User: Which surface of the target does this nanobody cover? The target is a PDZ domain-containing protein.

Target sequence: MSKVIQKKNHWITKVNDCLVIRGACRELNVDLRGGAEHGEFAYIGQVREDAVVYQDGKLCEGELLLEVEGLPVSGLPLYDILNVIKFCKDPVRLKTVRQAGSLEFSPGIDMKPA

Starting nanobody: QVQLVETGGGLVQPGGSLRLSCTASGFTYIEGALNWVRQAPGKGLEWLSSIDAANKIKTYADSVKGRFTISRDNAKNTLYLQMNSLQPDDTAVYFCARIVTDSSGESYFYWGQGTQVTVSS

Predicted starting complex, target first:
Amino acid sequence: MSKVIQKKNHWITKVNDCLVIRGACRELNVDLRGGAEHGEFAYIGQVREDAVVYQDGKLCEGELLLEVEGLPVSGLPLYDILNVIKFCKDPVRLKTVRQAGSLEFSPGIDMKPA
Amino acid sequence: QVQLVETGGGLVQPGGSLRLSCTASGFTYIEGALNWVRQAPGKGLEWLSSIDAANKIKTYADSVKGRFTISRDNAKNTLYLQMNSLQPDDTAVYFCARIVTDSSGESYFYWGQGTQVTVSS
């Protein structure tokens, strides 16, 4: 056996792709928290389950928000992310990733080897 | 086969400098934003910096602005983080990260194994 055994060099987590309909009130009914001004990815806060309307997918509290309508939002302050959403048409497309566990992120993302 | 590999961590004294690298294979960095993040023991993930490949727009968390510089070398498929004026609270595992969308339209959050940075007198 001449092959060098290598350690895993990366982790993969499937991204949740969600479409939210706000309707005439233009309310997302999902809190967004975090943002670059806090040194955080934006993340999903409280979801108003009695009011939120999904065209596809679902959002869960604690998921990191990675893109809005294909725009990467890592590195943006929360105010700018909210402005991006404000100018979206319905449905608003959000890409999120689940955090595994509340206190551990690495390897705390729901991870699979590549 | 997709891989992200962070290197360049180590032990440094306060005030010291390190340059981290993240080398990708199996995809190209030119397609989207690339990020540096870190996780200190017992803490959550902290976003540090992002770079947009197309326009070279660079953003930084307030805690590292002025001390850290993000850059990329597209020919080498490599992302860098120059860290100056390091302090003990910069001690963490550092990761690079990005989203990759496959040909079926499914998106995946990729990040590397991480490289340890320890700042200690």
């Amino acid at each position: 056996m001449s092959k060098v055994i290598q350690k895993k060099n990366h982790w993969i987590t499937k991204v949740n792709d969600c479409l939210v309909i706000r309707g005439a009130c233009r309310e997302l009914n999902v809190d967004l928290r975090g943002g670059a001004e806090h040194g955080e990815f934006a993340y999903i806060g409280q979801v108003r389950e009695d009011a939120v309307v999904y065209q596809d997918g679902k959002l869960c509290e604690g998921e990191l928000l990675l893109e809005v309508e294909g725009l990467p939002v890592s590195g943006l302050p929360l105010y700018d992310i909210l402005n991006v959403i404000k100018f979206c048409k319905d449905p608003v497309r959000l890409k999120t990733v689940r955090q595994a566990g509340s206190l551990e992120f690495s390897p705390g993302i729901d991870m699979k080897p590549a | 086969q997709v891989q992200l590999v962070e290197t360049g961590g180590g032990l440094v004294q306060p005030g010291g400098s390190l340059r981290l690298s993240c080398t990708a294979s199996g995809f190209t960095y030119i397609e989207g934003a690339l990020n540096w993040v870190r996780q200190a023991p017992g803490k959550g993930l902290e976003w540090l910096s992002s770079i947009d490949a197309a326009n070279k727009i660079k953003t930084y968390a307030d805690s590292v602005k002025g001390r850290f510089t993000i850059s990329r070398d597209n020919a080498k498929n490599t992302l860098y983080l120059q860290m100056n004026s390091l302090q003990p609270d910069d001690t963490a595992v550092y990761f690079c990260a990005r989203i990759v969308t496959d040909s079926s339209g499914e998106s995946y959050f990729y990040w590397g194994q991480g490289t340890q940075v320890t700042v200690s007198s």

Reply: It covers an exposed strand and the neighbouring strands and loops. With each chain numbered sequentially, not by an antibody scheme, CDR3 and the framework after it form backbone hydrogen bonds with target Asn9, Trp11, Thr13 and Val15. CDR3 side chains rest on target Leu66 and Val97, CDR1 and CDR2 meet the target loop from Pro72 to Gly75, and framework Val37 and Trp47 cover target Phe41. All structures and binding outcomes here are computed, not measured.

User: Each trial mutates the best design so far, the parent sequence. What does Phe109→Gln do to affinity?

Reply: It reduces predicted affinity. In CDR3, Phe109 lies against target Leu66 and Val97, and its backbone bonds to target Thr13. The variant cannot be placed reliably, so its contacts are unknown, but a polar amide probably suits that greasy patch poorly.

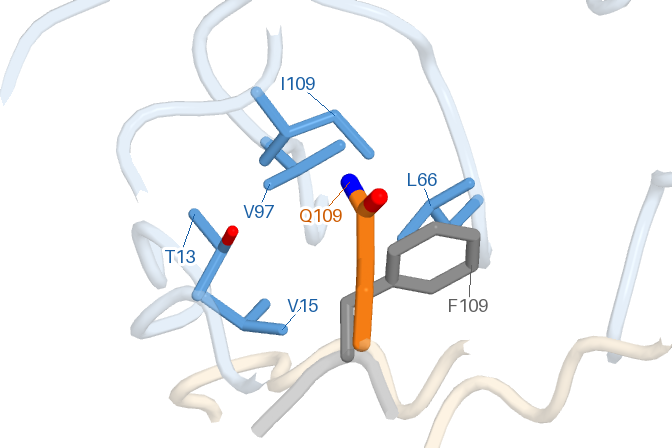
Phe109→Gln, overlaid on the parent's pose near target Thr13, Leu66 and Val97, with the old side chain gray, the new one orange and target residues blue. Throughout, dashed lines are the polar contacts of just the one model drawn; the text goes by what most predictions agree on, which may be fewer bonds.

User: Does the Asp52→Asn variant bind more tightly than the parent sequence?

Reply: Yes, it is predicted to, and it becomes the parent sequence. In CDR2, Asp52 has no consistent partner, while Asn52 grazes target Pro72. Binder Leu45 also gains contact with target Leu103. Removing a charge at the interface's edge may help, though such sparse contacts do not settle the cause.

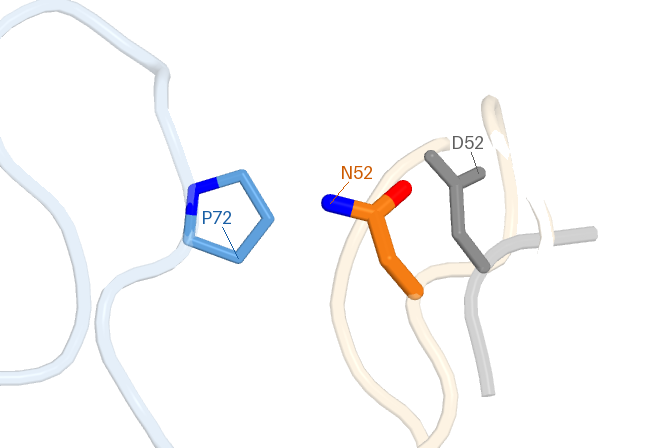
Asp52→Asn beside target Pro72.

User: What would you expect Ala33→Ser to do to binding strength?

Reply: Probably weaken it. Either CDR1 residue only brushes target Pro72 and Ser74, but with serine, binder Asn35 loses its hydrogen bond to target Ser74. The added hydroxyl may disturb that neighbouring pair.

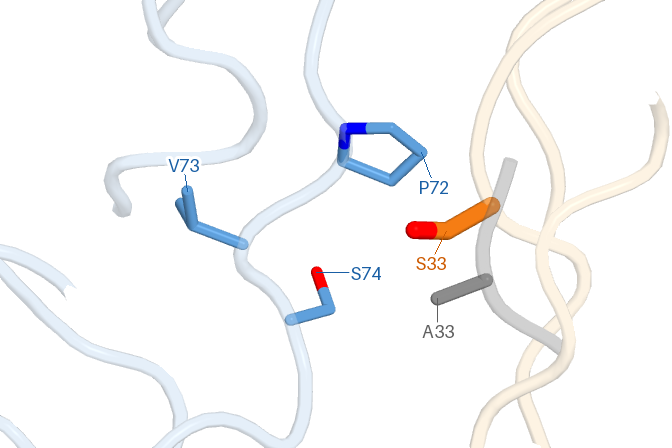
Ala33→Ser with target Pro72, Val73 and Ser74.

User: Predict the consequence of Ile99→Phe for target engagement.

Reply: Probably much weaker engagement. In CDR3, Ile99 touches target Leu66 and Glu67. Phenylalanine keeps both and reaches target Val15 and Lys95. Elsewhere, binder Trp111 gains target Phe105, and binder Leu45 loses target Leu103. The ring's extra contacts may reflect crowding more than a good fit.

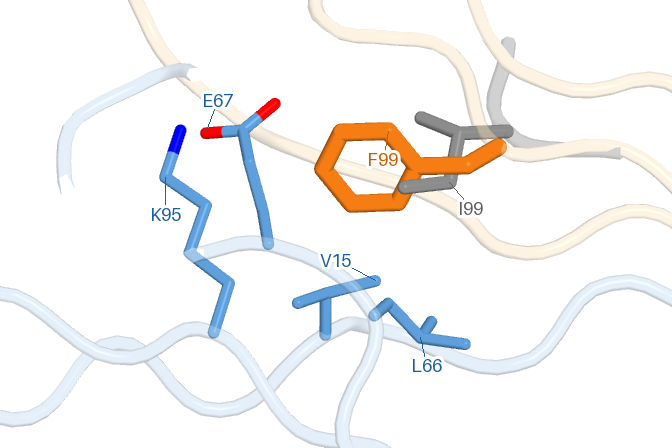
Ile99→Phe among target Val15, Leu66, Glu67 and Lys95.

User: Would Tyr108→Gly bind better or worse than the parent sequence?

Reply: Worse, by prediction. This CDR3 tyrosine lies across target Ile12 and Lys14, whereas glycine merely skims the strand. The salt bridge from binder Glu106 to target Lys14 also disappears. Glycine removes side-chain packing and probably loosens a segment that pairs with the target's backbone.

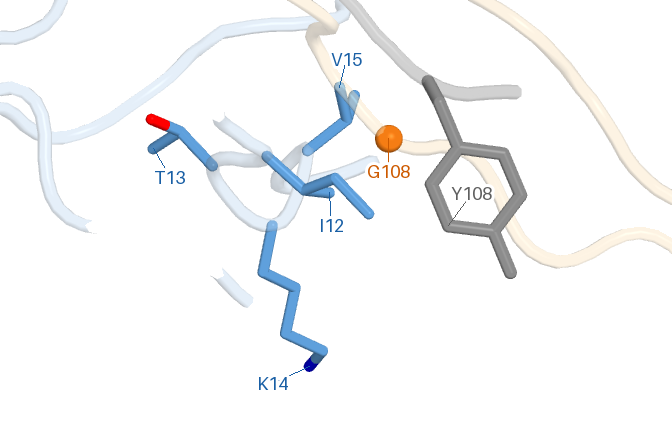
Tyr108→Gly along target Ile12 to Val15.

User: What does Phe109→Leu do to affinity?

Reply: It lowers computed affinity. Leucine keeps the backbone bond to target Thr13 and the contact with target Val97, but loses target Leu66. It is hydrophobic, yet seems too small to span the patch as the ring does.

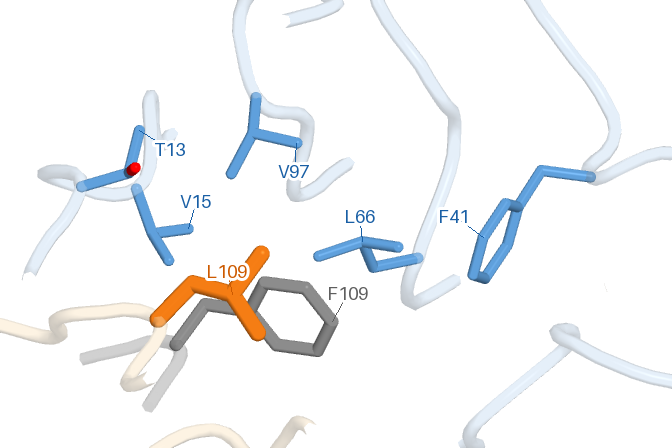
Phe109→Leu near target Thr13, Phe41, Leu66 and Val97.

User: Does Ser107→Thr make the nanobody bind more tightly?

Reply: No, predicted binding is weaker. Both CDR3 residues sit against target Val15 and form a backbone hydrogen bond with it. The unchanged contacts do not explain the cost of the extra methyl group.

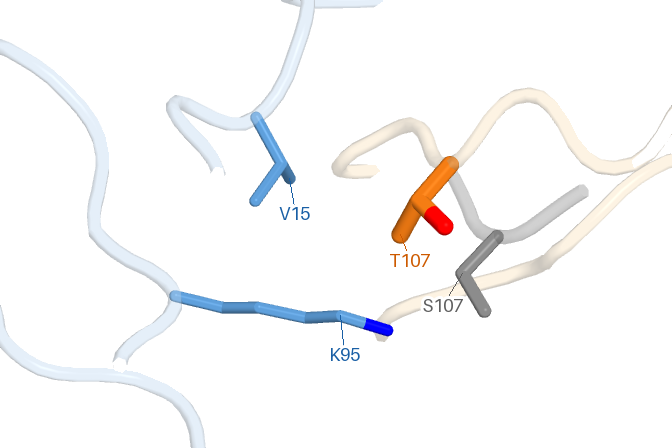
Ser107→Thr with target Val15 and Lys95.

User: What effect, if any, would you expect from Gly32→Lys?

Reply: Stronger binding is expected, and the mutation joins Asn52 in the parent sequence. In CDR1, Gly32 hardly reaches target Pro72. Lysine lies against target Pro72 and Glu67, forms a salt bridge with that glutamate, and donates a hydrogen bond to the backbone of target Gly70. Binder Ser107 also gains a bond to target Glu67. Lysine probably suits the site because its hydrocarbon stem can pack while its positive tip meets oxygen atoms.

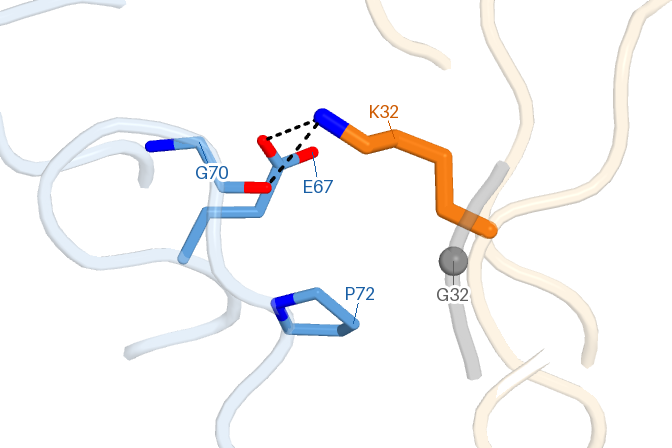
Gly32→Lys with target Glu67, Gly70 and Pro72.

User: Predict how Tyr29→Arg affects target engagement.

Reply: Engagement probably weakens. In CDR1, Tyr29 lightly touches target Ile12, while arginine finds no lasting partner. Target Glu67 loses its packing with binder Lys32 and its bond to binder Ser107, although binder Ser50 gains a bond to target Ser74. These mixed shifts offer no clear cause.

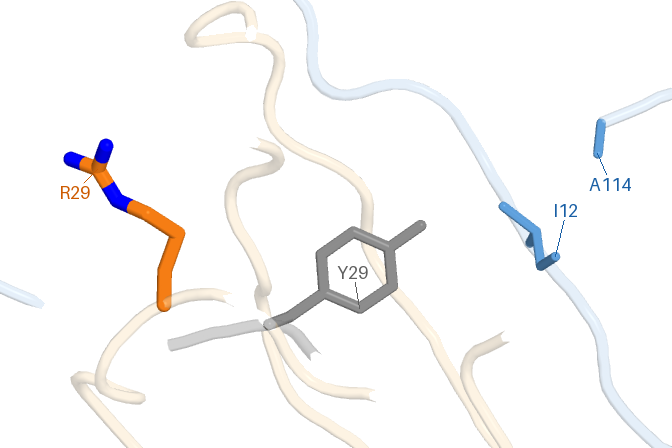
Tyr29→Arg near target Ile12 and Ala114.

User: Would Tyr29→Lys do better or worse than the parent sequence?

Reply: Worse, in the model. Lysine also gives up the light contact with target Ile12, and the same hydrogen bonds are exchanged elsewhere. Tyrosine may help shape CDR1, a role that target contacts would not reveal.

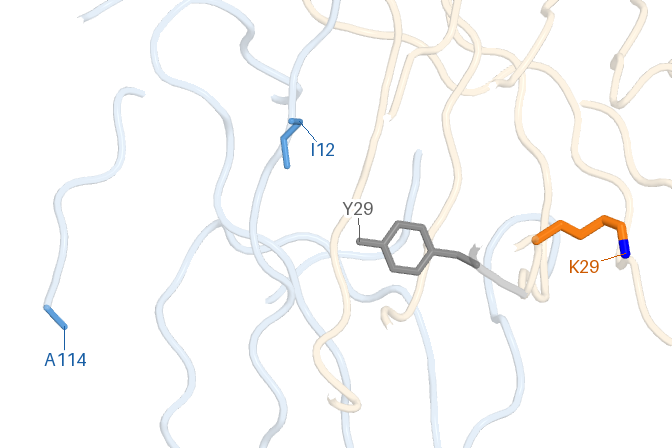
Tyr29→Lys near target Ile12 and Ala114.

User: What does Ser50→Ile do to affinity?

Reply: It sharply reduces predicted affinity. In CDR2, Ser50 just reaches target Ser74 and Gly75, and isoleucine presses against both. Some contacts with target Glu67 and Leu103 are lost elsewhere. A branched, nonpolar side chain probably crowds this polar stretch of loop.

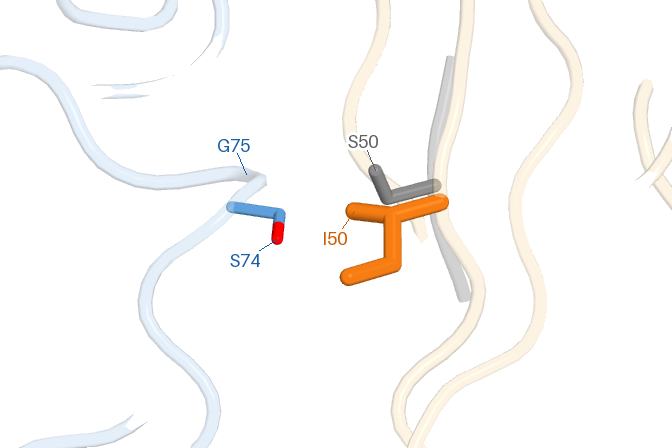
Ser50→Ile beside target Ser74 and Gly75.

User: Does the Phe109→Val variant bind more tightly than the parent sequence?

Reply: No, modelled binding is far weaker. Like leucine, valine retains target Thr13 and Val97 but loses target Leu66. Binder Ala33 also loses its packing against target Pro72. The short side chain probably leaves the hydrophobic patch underfilled, and new contacts from binder Leu4 and Trp111 do not compensate.

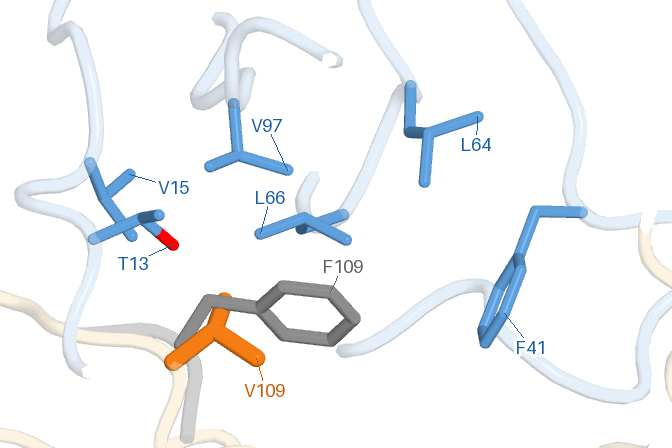
Phe109→Val among target Thr13, Phe41, Leu66 and Val97.

User: How would you expect Thr59→Gln to affect binding strength?

Reply: It probably weakens binding. In CDR2, Thr59 rests on target Gly75 and hydrogen-bonds to its backbone. Glutamine keeps the contact without the bond, perhaps because its polar group sits too far along the side chain.

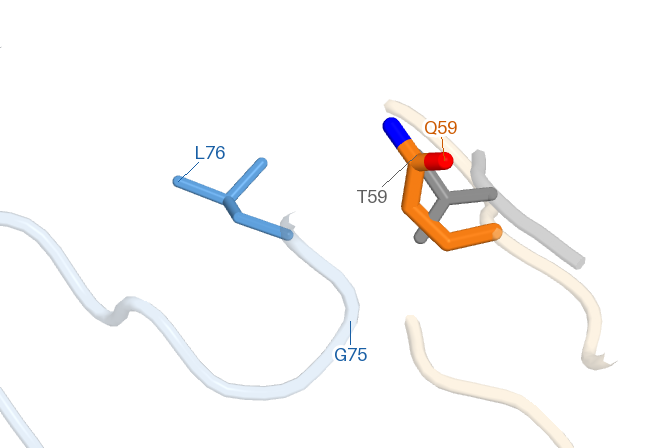
Thr59→Gln beside target Gly75 and Leu76.

User: Predict the consequence of Ala33→Leu for engagement.

Reply: Probably far weaker engagement. Alanine fits against target Pro72, and leucine extends onto target Ser74 as well. As in the serine trial, binder Asn35 loses its bond to target Ser74. With polar and nonpolar replacements both disrupting that bond, there seems to be little room beyond a methyl group.

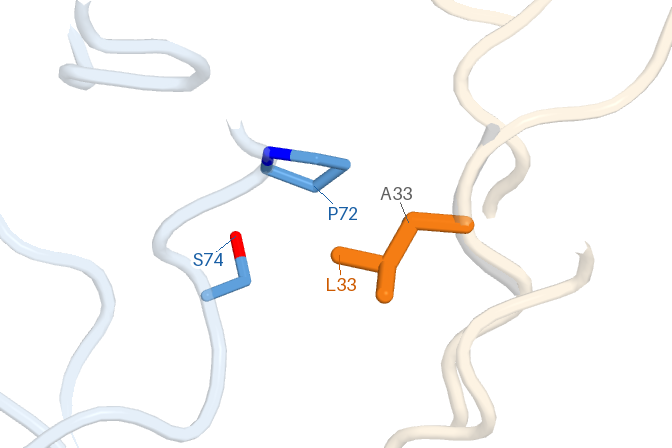
Ala33→Leu with target Pro72 and Ser74.

User: Would Tyr29→Trp bind better or worse than the parent sequence?

Reply: Worse, according to the prediction. Tryptophan loses the glancing contact with target Ile12, and the surrounding changes match those with arginine. Aromatic character alone does not appear to replace tyrosine, though the contacts leave the reason open.

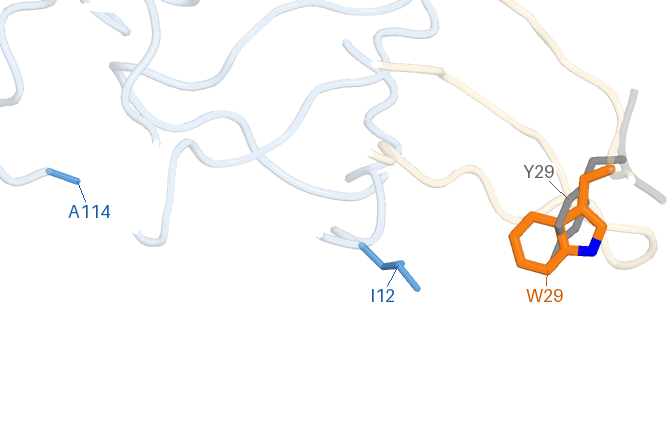
Tyr29→Trp near target Ile12 and Ala114.

User: What does Phe109→Tyr do to affinity?

Reply: It greatly reduces computed affinity. Tyrosine preserves the contacts with target Thr13, Leu66 and Val97, but hydrogen bonds from binder Asn35 to target Ser74 and from binder Ser107 to target Glu67 disappear. The added hydroxyl may be costly to bury in a snug, nonpolar site.

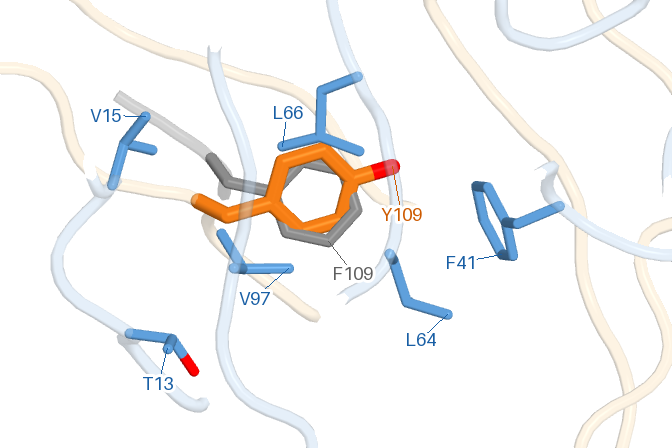
Phe109→Tyr among target Thr13, Phe41, Leu66 and Val97.

User: Does Tyr108→Glu give tighter binding than the parent sequence?

Reply: No, binding is predicted to weaken. Glutamate keeps tyrosine's contact with target Ile12 but loses target Lys14, despite their opposite charges. Binder Ser107 loses its backbone bond to target Val15, and binder Lys32 comes close to the like-charged target Lys95. Together with the glycine trial, this suggests that the broad ring supports strand pairing.

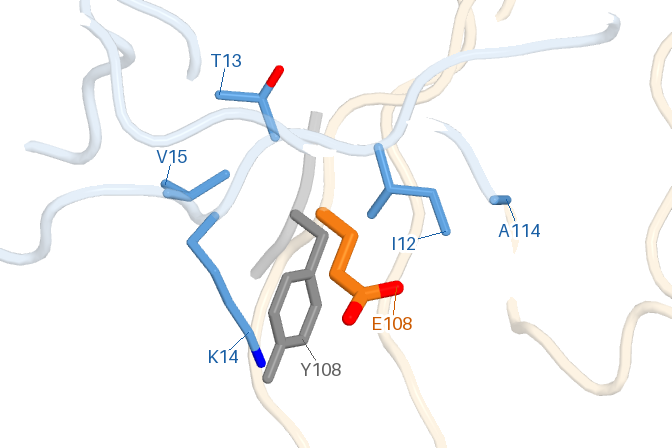
Tyr108→Glu along target Ile12 to Val15.

User: What would you expect Ile99→Leu to do to binding strength?

Reply: Probably strengthen it, so the mutation is kept. Both residues contact target Leu66. Binder Ser50 gains a hydrogen bond to target Ser74, while some contacts with target Glu67 and Leu103 are lost. Similar shifts accompany the mutations at binder Tyr29, so they do not explain the gain. Leucine branches farther from the backbone and may simply fit better, without phenylalanine's bulk.

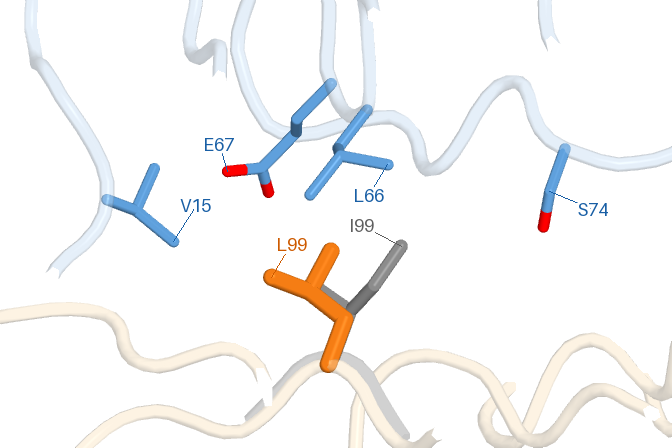
Ile99→Leu with target Val15, Leu66, Glu67 and Ser74.

User: Which design ranks highest overall?

Reply: The one combining Gly32→Lys, Asp52→Asn and Ile99→Leu. It is predicted to bind far better than the starting nanobody, and its interface is modelled with confidence.

Final sequence: QVQLVETGGGLVQPGGSLRLSCTASGFTYIEKALNWVRQAPGKGLEWLSSINAANKIKTYADSVKGRFTISRDNAKNTLYLQMNSLQPDDTAVYFCARLVTDSSGESYFYWGQGTQVTVSS

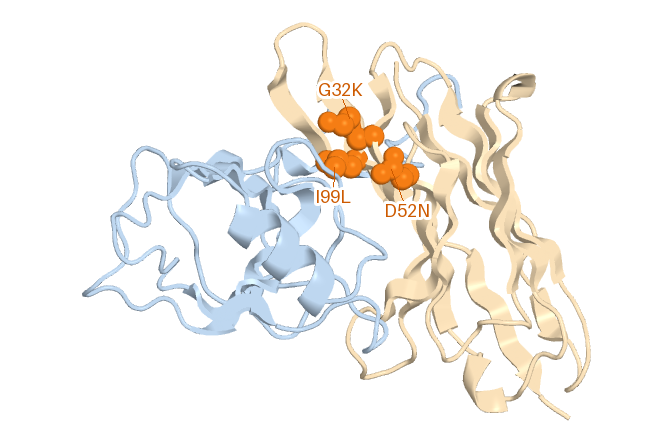
The whole final complex, with the target pale blue, the binder pale orange and the side chains that differ from the start as orange spheres.

User: What does this target want from a binder?

Reply: The predictions favor backbone pairing along the target's exposed strand, beside a closely fitted hydrophobic core. Binder Ser107, Phe109, Trp111 and Gln113 supply the pairing. Phenylalanine is the best residue tried at binder position 109, covering target Phe41, Leu66 and Val97 in the final model. Leucine is favored at 99, against target Leu66, and tyrosine at 108, over target Ile12 and Lys14. Binder Val37 and Trp47 also cover target Phe41, though no trial tests them.

Around that core, the predictions favor lysine at binder position 32 to meet target Glu67, and neutral asparagine over aspartate at 52. The target loop from Pro72 to Gly75 appears to suit small partners: binder Ala33, Ser50 and Thr59, with Asn35 bonding to target Ser74.

They argue against smaller or more polar residues at binder position 109, phenylalanine at 99, larger side chains at 33, 50, 59 or 107, and replacing the tyrosine at 29 or 108. Added contact alone is a poor guide, since Phe99, Ile50 and Leu33 in the binder each touch more of the target yet are predicted to bind far more weakly.